Q: The target is the Rap1a immunity protein domain-containing protein from Rhizobium mongolense: MQISLLIATMFVATVSSKLPEGFSMGGTLYVDCLSSREFVRGYVTGWLEKWGRDEYLARRNLETPPFRAERMVDGAYFGQSVGMNFCLPANVSAKEIADDLCRFLKANPAAHDAAGDDLMMVWMKGRFECNGR

The starting antibody Fv is: VH: DVQLQESGPSLVKPSQTLSLTCSVTGDSITSRSWSWIRKFPGNRLEYMGYVSFTGTTDYNPSLKSRISITRDTSKNQYYLDLNSVTTEDTATYYCANSDYDYWGQGTLVTVSA VL: DIVLTQSPATLSVTPGNSVSLSCRASQSVGKELHWYQQKSHESPRLLIKYASTLESGIPSRFSGSGSGTDFTLSINSVETEDFGMYFCQQESIDLSTFGGGTKLEIK

Modelled complex:
Amino acid sequence: MQISLLIATMFVATVSSKLPEGFSMGGTLYVDCLSSREFVRGYVTGWLEKWGRDEYLARRNLETPPFRAERMVDGAYFGQSVGMNFCLPANVSAKEIADDLCRFLKANPAAHDAAGDDLMMVWMKGRFECNGR
Amino acid sequence: DVQLQESGPSLVKPSQTLSLTCSVTGDSITSRSWSWIRKFPGNRLEYMGYVSFTGTTDYNPSLKSRISITRDTSKNQYYLDLNSVTTEDTATYYCANSDYDYWGQGTLVTVSA
Amino acid sequence: DIVLTQSPATLSVTPGNSVSLSCRASQSVGKELHWYQQKSHESPRLLIKYASTLESGIPSRFSGSGSGTDFTLSINSVETEDFGMYFCQQESIDLSTFGGGTKLEIK
């Protein structure tokens, strides 16, 4: 089973679904960038902590015996779907990342209609995809 | 344990380029944004600009035709170049991290003939 | 282009008394407002971040309040080491700016 990377690079521009109370859209995050920036820092921190755990588990699954071809393919697809291919600079703070996200939201009104979790994946891919080495 | 230190000339002639270096120890310059601030005679502080953790820059619009902020990640240093200086650029120049909890000692630069 | 107006420009106080320093922004900066002390021949020293959060190592006699456009730095029972210049700074989504400063001096 192969996951298309085209979905990860597209903003959902058509239908804004109502999220449960307390969950964020790109537009509500942008309002928070202007009036409650500390919330955006907390939002980014929470997302990055979850991402770090998922990335660790994905990597561990690929590196743990038994090494079978089917398991390795499934583990690679999971890792890619949770952003195992993202590279953050060492010791970069959530503040720096949140400030960069706010600049992105200011520059990209189309992103305001995306659910916050989808927005984070698309934005992370555009900023922090690992270069080949 | 983060330390910043400015270095460069203390005297620059009008129309020349003012070039300063900020040396950073105790942190990597790729983990923060780094700023240049100057203080004029009369205690007025002016934010000059920064270089972000990704290497992008943002400058005070009043300076944007004359200013350049760059970095060298291998030396853990970032730099200020201010072109075409006049006596009005006489100030104490500071480097600082993005949280502004660490500042350099400041370096007085006098612009005079 | 956010202008920060600090008042008063100079404030004379006898040690032991309390003071309040004002910073007013030309447009809302949320809570992205910081306060600094600068003594003669020293670098600025961060006192208060995000309008009201006391920086580590700063005495508890310092406090900050406000949001949006109106901000206050308070010093309860001024001590002799508190004299010097005080600046506010905003770090909203646009370019950062500083206020003109308030000089706190001994009466």
């Amino acid at each position: 089973m192969q996951i298309s990377l085209l979905i990860a690079t597209m903003f959902v521009a058509t239908v804004s679904s109502k999220l449960p109370e307390g969950f964020s859209m790109g537009g509500t995050l942008y309002v928070d960038c202007l009036s409650s920036r500390e919330f955006v820092r907390g939002y980014v921190t929470g997302w990055l902590e979850k991402w770090g755990r998922d990335e660790y588990l994905a990597r561990r699954n690929l590196e743990t015996p038994p090494f079978r071809a089917e398991r390795m393919v499934d583990g690679a697809y999971f890792g890619q779907s949770v952003g195992m291919n993202f590279c953050l600079p060492a010791n970069v703070s959530a503040k720096e990342i949140a400030d960069d996200l706010c600049r992105f939201l200011k520059a990209n009104p189309a992103a305001h209609d995306a659910a916050g979790d989808d927005l984070m994946m698309v934005w992370m891919k555009g900023r922090f995809e690992c270069n080949g080495r | 344990d983060v330390q910043l230190q400015e270095s460069g000339p203390s005297l620059v002639k009008p129309s020349q380029t003012l070039s300063l270096t900020c040396s950073v120890t105790g942190d990597s310059i790729t983990s923060r944004s780094w700023s240049w601030i100057r203080k004029f005679p009369g205690n007025r502080l002016e934010y000059m600009g920064y270089v972000s953790f990704t290497g992008t820059t943002d400058y005070n619009p009043s300076l944007k035709s004359r200013i350049s902020i760059t970095r060298d990640t291998s030396k853990n240093q970032y730099y200020l170049d201010l072109n075409s200086v006049t006596t009005e650029d006489t100030a104490t120049y500071y480097c600082a991290n993005s949280d502004y909890d660490y500042w350099g000692q400041g370096t007085l630069v006098t612009v005079s003939a | 282009d956010i202008v920060l107006t600090q008042s008063p420009a100079t404030l004379s106080v006898t040690p032991g008394n309390s003071v309040s320093l004002s910073c007013r922004a030309s447009q809302s900066v949320g809570k992205e407002l910081h306060w600094y002390q600068q003594k003669s021949h020293e670098s600025p020293r961060l006192l208060i971040k995000y309008a009201s959060t006391l920086e580590s190592g700063i005495p508890s006699r310092f406090s900050g309040s406000g949001s949006g456009t109106d901000f206050t730095l308070s010093i309860n029972s001024v001590e002799t080491e508190d004299f010097g210049m005080y600046f506010c700074q905003q770090e909203s989504i646009d370019l950062s700016t500083f206020g003109g400063g308030t000089k706190l001096e001994i009466k």

A: All structures and binding effects here are model predictions, so experiments might show something different.

Q: With each chain numbered sequentially, which way does binding move on swapping VL glycine 30 to isoleucine?

A: Downward: predicted binding deteriorates. VL Gly30 only grazes target Leu34 and Ser35, and a bulky hydrophobic replacement may fit poorly there. The variant has no reliably modelled pose, so its new contacts are unknown.

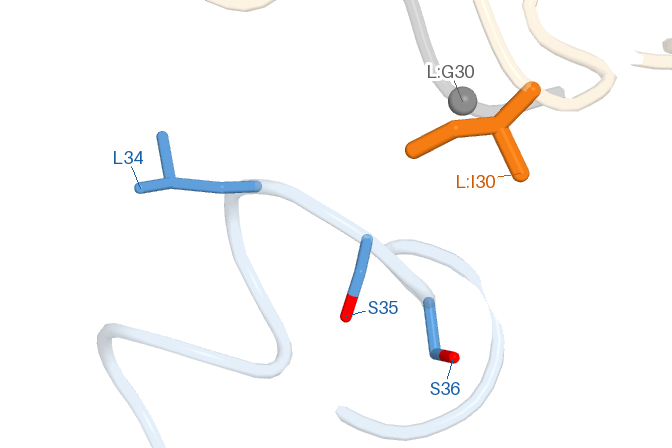
VL glycine 30 to isoleucine, with the old residue in gray, the new one in orange, and target Leu34, Ser35 and Ser36 in blue. Each close-up shows one of several predicted models, with close polar atoms joined by dashes; a bond that most other predictions lack is treated as absent in the text.

Q: Does combining VH arginine 32 to tyrosine, VL tyrosine 50 to glutamate and VL isoleucine 93 to alanine do anything to binding?

A: Yes, it is predicted to weaken it. In the parent sequence, VH Arg32 hydrogen-bonds to the backbone of target Asn91, VL Tyr50 rests against target Arg41, and VL Ile93 nestles among target Tyr30, Leu34, Cys102 and Lys106. Alanine could leave that patch underfilled, but no dependable pose emerges and any of the swaps could be responsible.

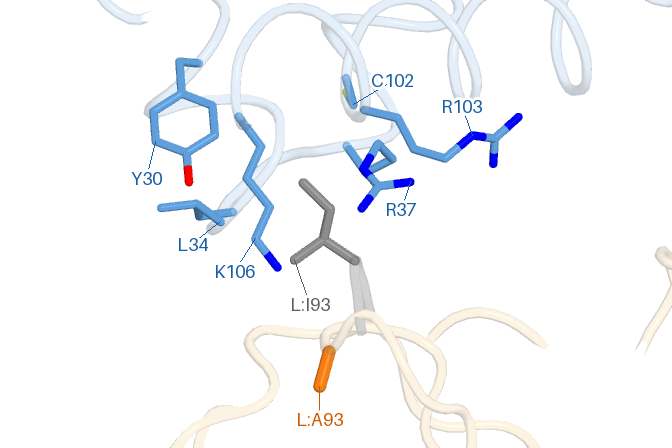
VL isoleucine 93 to alanine, laid onto the parent sequence's pose, near target Tyr30, Leu34, Cys102 and Lys106.

Q: Should I expect VH serine 33 to glycine with VL glutamate 32 to arginine to boost binding?

A: No, expect a decline. VH Ser33 hydrogen-bonds to target Glu96, while VL Glu32 lies against target Arg37 and forms a salt bridge with Arg41. The new arrangement is uncertain, but glycine removes a hydroxyl and arginine would face positive neighbours. That probably outweighs relieving the repulsion between VL Glu32 and target Glu38.

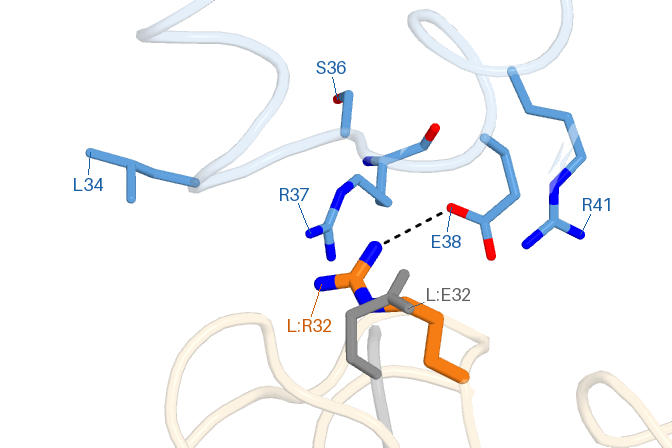
VL glutamate 32 to arginine, with target Arg37, Glu38 and Arg41.

Q: How would you rate VL isoleucine 93 to leucine?

A: Beneficial, the predictions suggest, and this becomes the parent sequence. Leucine keeps the contacts with target Tyr30, Leu34, Cys102 and Lys106, reaches Arg37, and adds a backbone hydrogen bond to Lys106. VL Tyr50 also gains contact with target Lys95. Moving the side chain's branch farther from the backbone apparently suits this patch.

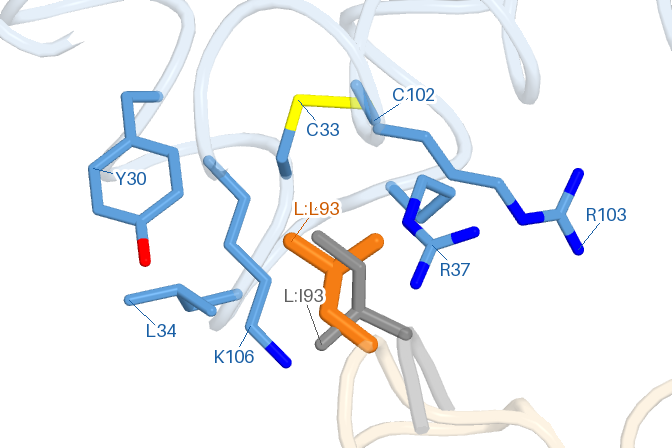
VL isoleucine 93 to leucine, among target Tyr30, Leu34, Arg37, Cys102 and Lys106.

Q: Does VL glutamate 32 to aspartate with VL tyrosine 50 to aspartate raise, lower or preserve binding?

A: It lowers predicted binding sharply. VL Glu32 pairs with target Arg41, and VL Tyr50 lies against target Arg41 and Lys95. The variant cannot be placed reliably, but the short aspartates may sacrifice reach and ring packing despite their complementary charge.

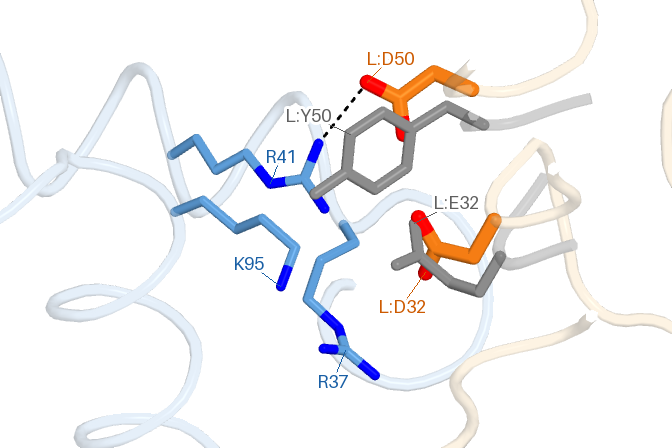
VL glutamate 32 and tyrosine 50 each to aspartate, beside target Arg37, Arg41 and Lys95.

Q: Is there an affinity gain from VH serine 33 to glutamate, VH tyrosine 50 to glutamate, VL glutamate 32 to tyrosine and VL tyrosine 50 to aspartate?

A: No, computed affinity drops steeply. The original VH residues hydrogen-bond to target Glu96 and Arg103, respectively, and both VL residues engage target Arg41. Putting an acid beside Glu96 and removing the salt bridge to Arg41 are plausible costs, though no trustworthy pose confirms either.

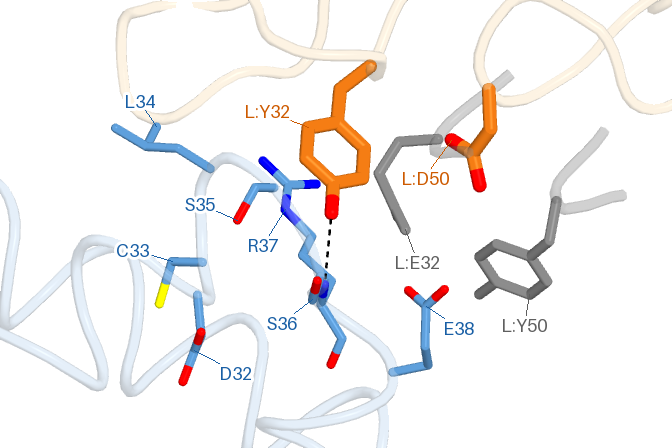
VL glutamate 32 to tyrosine and tyrosine 50 to aspartate, with target Ser36, Arg37 and Glu38.

Q: In which direction does binding go with VH serine 98 to lysine and VL leucine 93 to isoleucine?

A: Downward, by a large predicted margin. VH Ser98 hydrogen-bonds to target Glu96, and lysine might seem a natural partner for that acid, yet no convincing pose results. The variant also undoes the favorable VL leucine swap, so lysine's own effect is unclear.

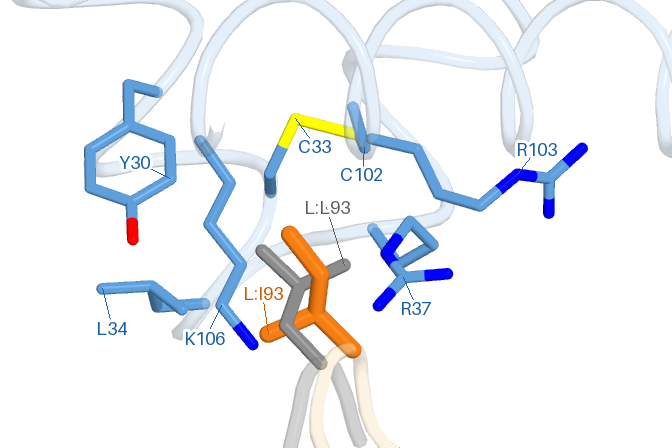
VL leucine 93 to isoleucine, among target Tyr30, Leu34, Arg37 and Lys106.

Q: Does VL serine 92 to tryptophan affect binding at all?

A: Yes, it greatly weakens it in the model. VL Ser92 merely brushes target Arg37. Tryptophan's placement is unresolved, but its large ring may crowd the target or distort the loop carrying VL Leu93. Light contact need not mean spare room.

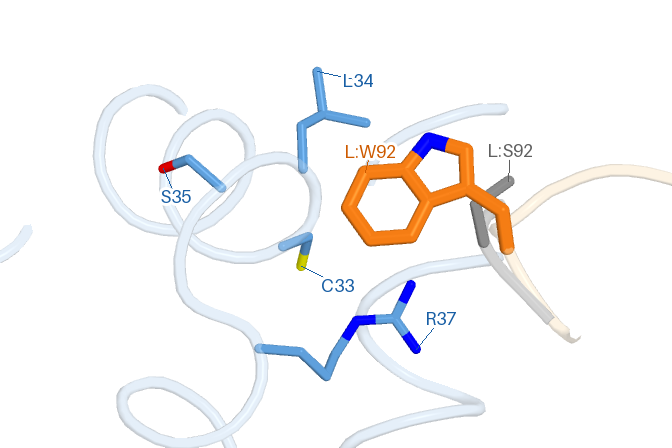
VL serine 92 to tryptophan, near target Cys33, Leu34, Ser35 and Arg37.

Q: Should I expect a boost from VH phenylalanine 53 to leucine?

A: No, expect essentially no change. Phenylalanine touches target Val92, Glu96, Ile97, Asp100 and Phe128, whereas leucine keeps only Phe128. The contacts don't explain the tie, though a smaller hydrophobic residue seems sufficient. The swap is not carried forward.

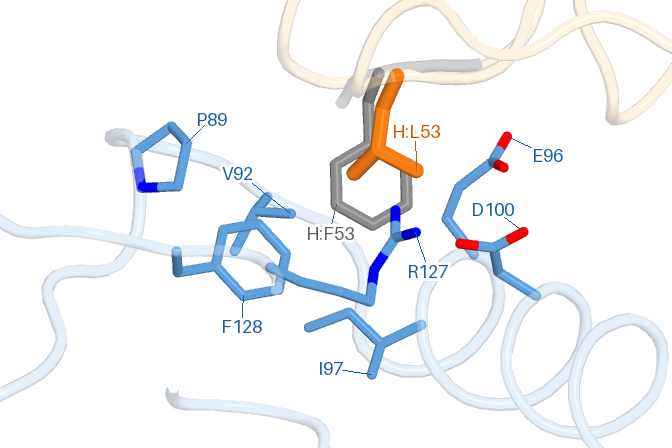
VH phenylalanine 53 to leucine, with target Val92, Glu96, Ile97, Asp100 and Phe128.

Q: Rate this combination: VH threonine 30 to asparagine, VH serine 33 to phenylalanine, VL glutamate 32 to tryptophan and VL leucine 93 to proline.

A: Very harmful, by prediction. VH Thr30 hardly reaches target Pro89, but VH Ser33 bonds to target Glu96, VL Glu32 to target Arg41, and VL Leu93 to target Lys106. The aromatics remove a hydroxyl and a charge, and proline may reshape its loop. Without a credible pose, these remain possibilities.

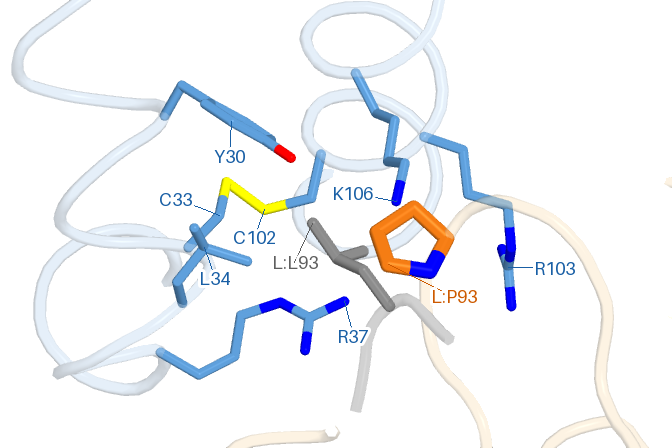
VL leucine 93 to proline, near target Tyr30, Leu34, Cys102 and Lys106.

Q: Is binding raised, lowered or preserved by VH serine 98 to alanine with VL leucine 93 to proline?

A: Predicted binding is much lower. Alanine lacks the hydroxyl that serine offers target Glu96, and proline probably cannot reproduce leucine's fit around target Leu34 and Cys102. The new contacts are uncertain, and the two effects cannot be separated.

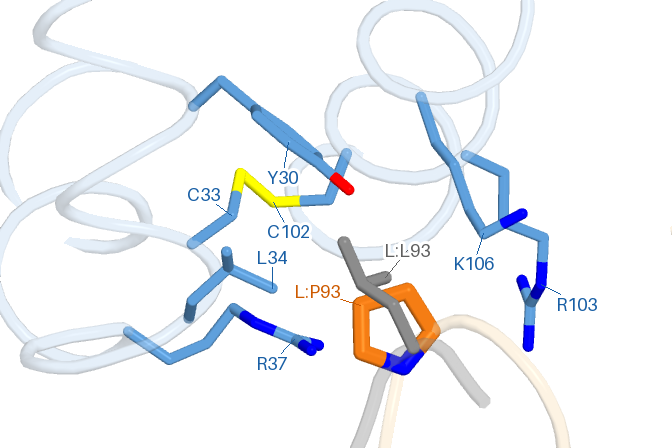
VL leucine 93 to proline, with target Leu34, Arg37, Cys102 and Arg103.

Q: Does affinity gain from VH serine 31 to proline, VH threonine 54 to alanine, VH serine 98 to glutamine and VL aspartate 94 to leucine?

A: No, modelled affinity falls a long way. VH Ser31 contacts target Asn91, VH Thr54 skims target Arg127 and Phe128, and VH Ser98 bonds to target Glu96. VL Asp94 forms a salt bridge with target Lys106 that leucine cannot make. That loss is one suspect, but there is no settled pose to inspect.

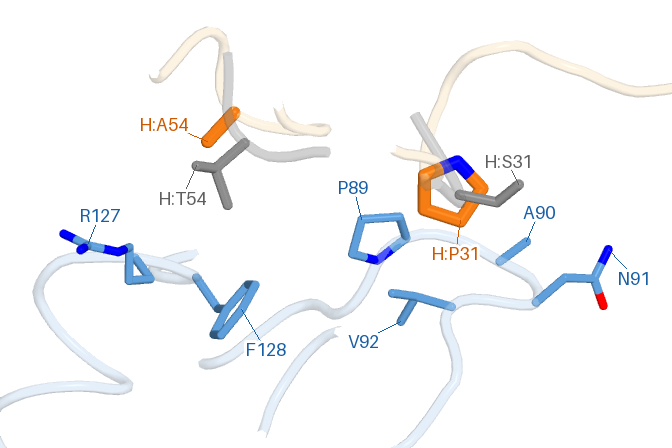
VH serine 31 to proline and threonine 54 to alanine, laid onto the parent sequence's pose, near target Asn91, Arg127 and Phe128.

Q: Which way does binding shift with VH serine 33 to alanine, VH tyrosine 50 to lysine and VH serine 98 to alanine?

A: Downward: it is expected to deteriorate. Both serines hydrogen-bond to target Glu96, and the tyrosine bonds to and leans on target Arg103. Removing the serine hydroxyls while bringing a positive charge toward Arg103 could explain it, although the variant's geometry is in doubt.

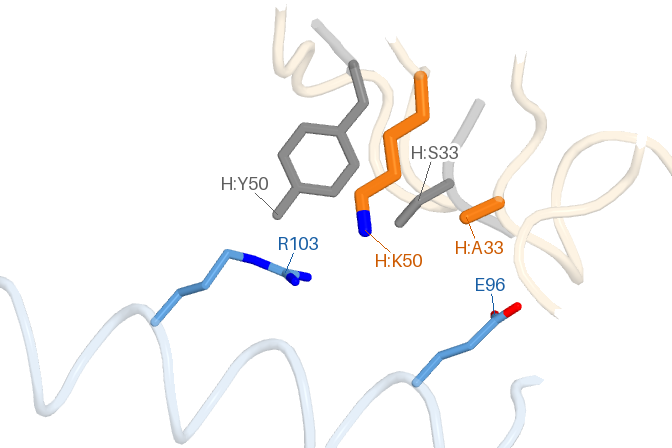
VH tyrosine 50 to lysine and serine 33 to alanine, with target Glu96 and Arg103.

Q: Does anything happen to binding with VH tyrosine 50 to phenylalanine, VH serine 52 to asparagine, VH phenylalanine 53 to leucine and VH serine 98 to tyrosine?

A: Yes, predicted binding strengthens, and all four swaps enter the parent sequence. Where VH Ser98 bonds to target Glu96, tyrosine lies along target Lys95, Glu96 and Asp99, hydrogen-bonds to Asp99 and Arg103, and makes a backbone hydrogen bond with Lys95. VH Phe50 stays against target Arg103 without the old hydrogen bond, VH Leu53 retains target Glu96 and Phe128, and VH position 52 has no lasting contact before or after.

Elsewhere, VH Asp99 trades its salt bridge with target Lys95 for a hydrogen bond to target Ser93, while VL Glu91 gains a bridge to Lys95 and a backbone hydrogen bond with target Arg37. VH Ser31 loses target Asn91, and VL Tyr50 loses target Lys95. The reach of VH Tyr98 is an appealing explanation, but no variant isolates it.

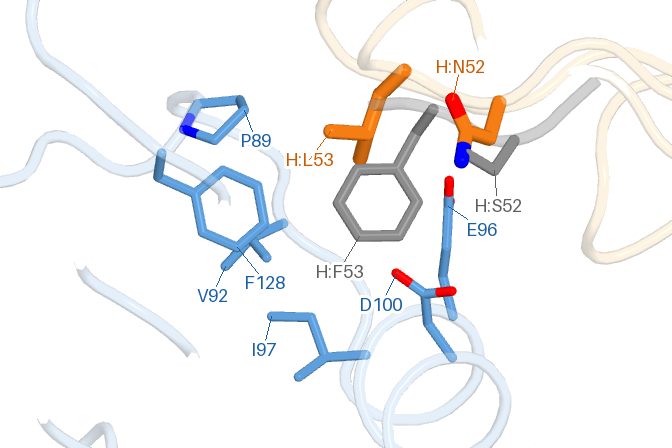
VH phenylalanine 53 to leucine and serine 52 to asparagine, near target Val92, Glu96 and Phe128.

Q: Should I expect VL glycine 30 to threonine with VL glutamate 91 to aspartate to boost binding?

A: Yes, a boost is predicted, and both are carried forward. VL Thr30 meets target Ser35, where glycine has no persistent contact. Being smaller and more polar than isoleucine, threonine may suit this spot better. VL Asp91 keeps glutamate's links to target Arg37 and Lys95, though it sits near the like-charged target Asp99.

VL Glu32 also gains a salt bridge with target Arg37, and VL Leu93 reaches target Asp99, while VH Tyr98 loses its backbone bond with target Lys95. Either swap, or both, could supply the benefit.

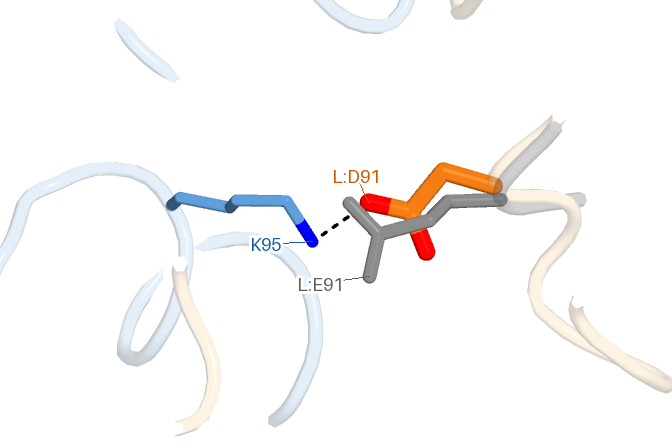
VL glutamate 91 to aspartate, beside target Lys95.

Q: How do you rate VH threonine 30 to methionine, VH arginine 32 to histidine and VH leucine 53 to valine?

A: Neutral, the predictions suggest, so the parent sequence stays. Histidine hydrogen-bonds to target Glu96, which arginine only grazes, and VH Asp99 no longer sits close to that acid. However, valine keeps target Phe128 while losing Val92, and methionine gives up threonine's faint touch on target Pro89. The gains and losses may cancel.

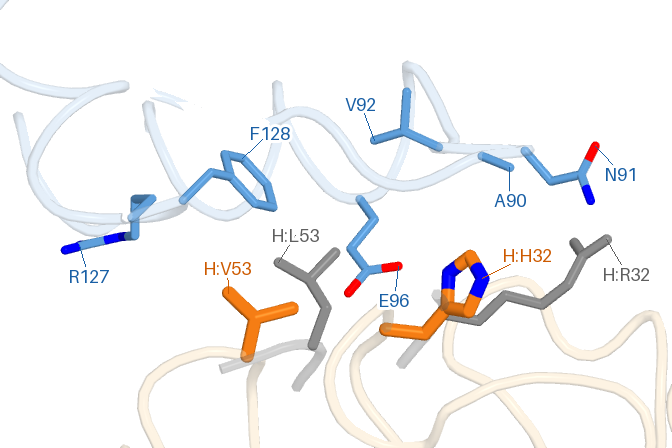
VH leucine 53 to valine and arginine 32 to histidine, with target Val92, Glu96 and Phe128.

Q: Do VH threonine 56 to serine, VL tyrosine 50 to phenylalanine and VL leucine 95 to asparagine together raise, lower or preserve binding?

A: They raise computed binding and join the parent sequence. VL Phe50 keeps tyrosine's contact with target Arg41 and adds Lys95, suggesting that the ring serves without its hydroxyl. The other two positions make no consistent target contact before or after, but indirect contributions remain possible.

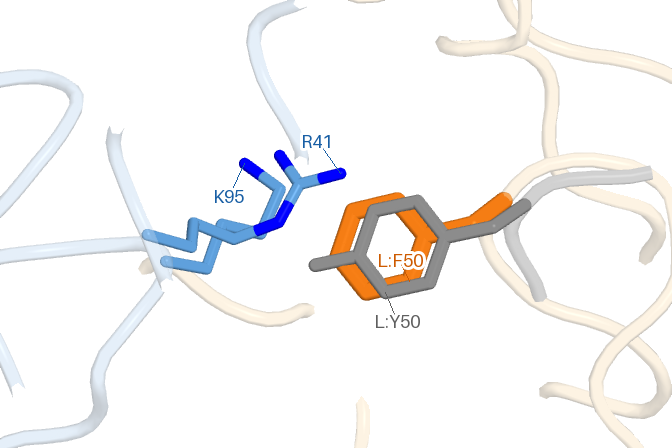
VL tyrosine 50 to phenylalanine, with target Arg41 and Lys95.

Q: Which design is best overall?

A: This latest variant, which is predicted to bind far better than the start and has a confidently modelled interface. It carries VH Phe50, Asn52, Leu53, Ser56 and Tyr98, with VL Thr30, Phe50, Asp91, Leu93 and Asn95: VH: DVQLQESGPSLVKPSQTLSLTCSVTGDSITSRSWSWIRKFPGNRLEYMGFVNLTGSTDYNPSLKSRISITRDTSKNQYYLDLNSVTTEDTATYYCANYDYDYWGQGTLVTVSA VL: DIVLTQSPATLSVTPGNSVSLSCRASQSVTKELHWYQQKSHESPRLLIKFASTLESGIPSRFSGSGSGTDFTLSINSVETEDFGMYFCQQDSLDNSTFGGGTKLEIK

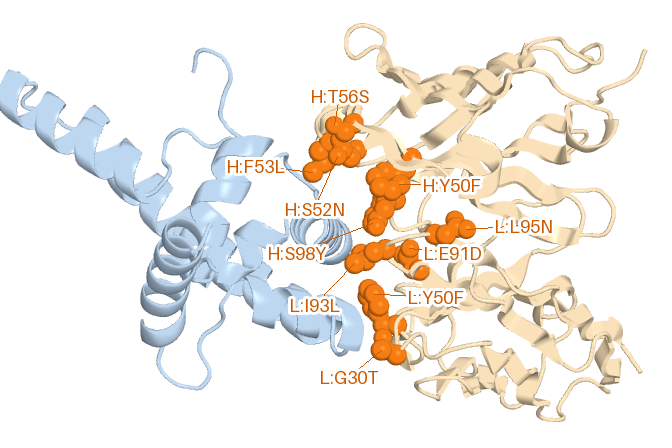
The whole final complex, with the target pale blue, the binder pale orange, and side chains that differ from the start as orange spheres.

Q: What does this target want from a binder?

A: The predictions favor acids placed to meet its basic residues: VL Glu32, Asp91 and Asp94 with target Arg41, Lys95 and Lys106, respectively, and VH Asp58 with target Arg103. They also favor aromatic rings at position 50 of both chains, lying against target Arg103, Arg41 and Lys95.

Around target Glu96 and Asp99, they favor a small hydrogen-bonding serine at VH 33 and a tyrosine at VH 98 that both packs and bonds. Leucine at VL 93 is the only improvement isolated by a single swap, while VH 53 accepts several hydrophobic side chains against target Phe128.

They disfavor isoleucine at VL 30 and tryptophan at VL 92. With less certainty, because the swaps come in combinations, they argue against replacing VH Ser33 or VL Glu32, putting alanine or proline at VL 93, or exchanging either position 50 ring for a charged side chain, even one that looks complementary.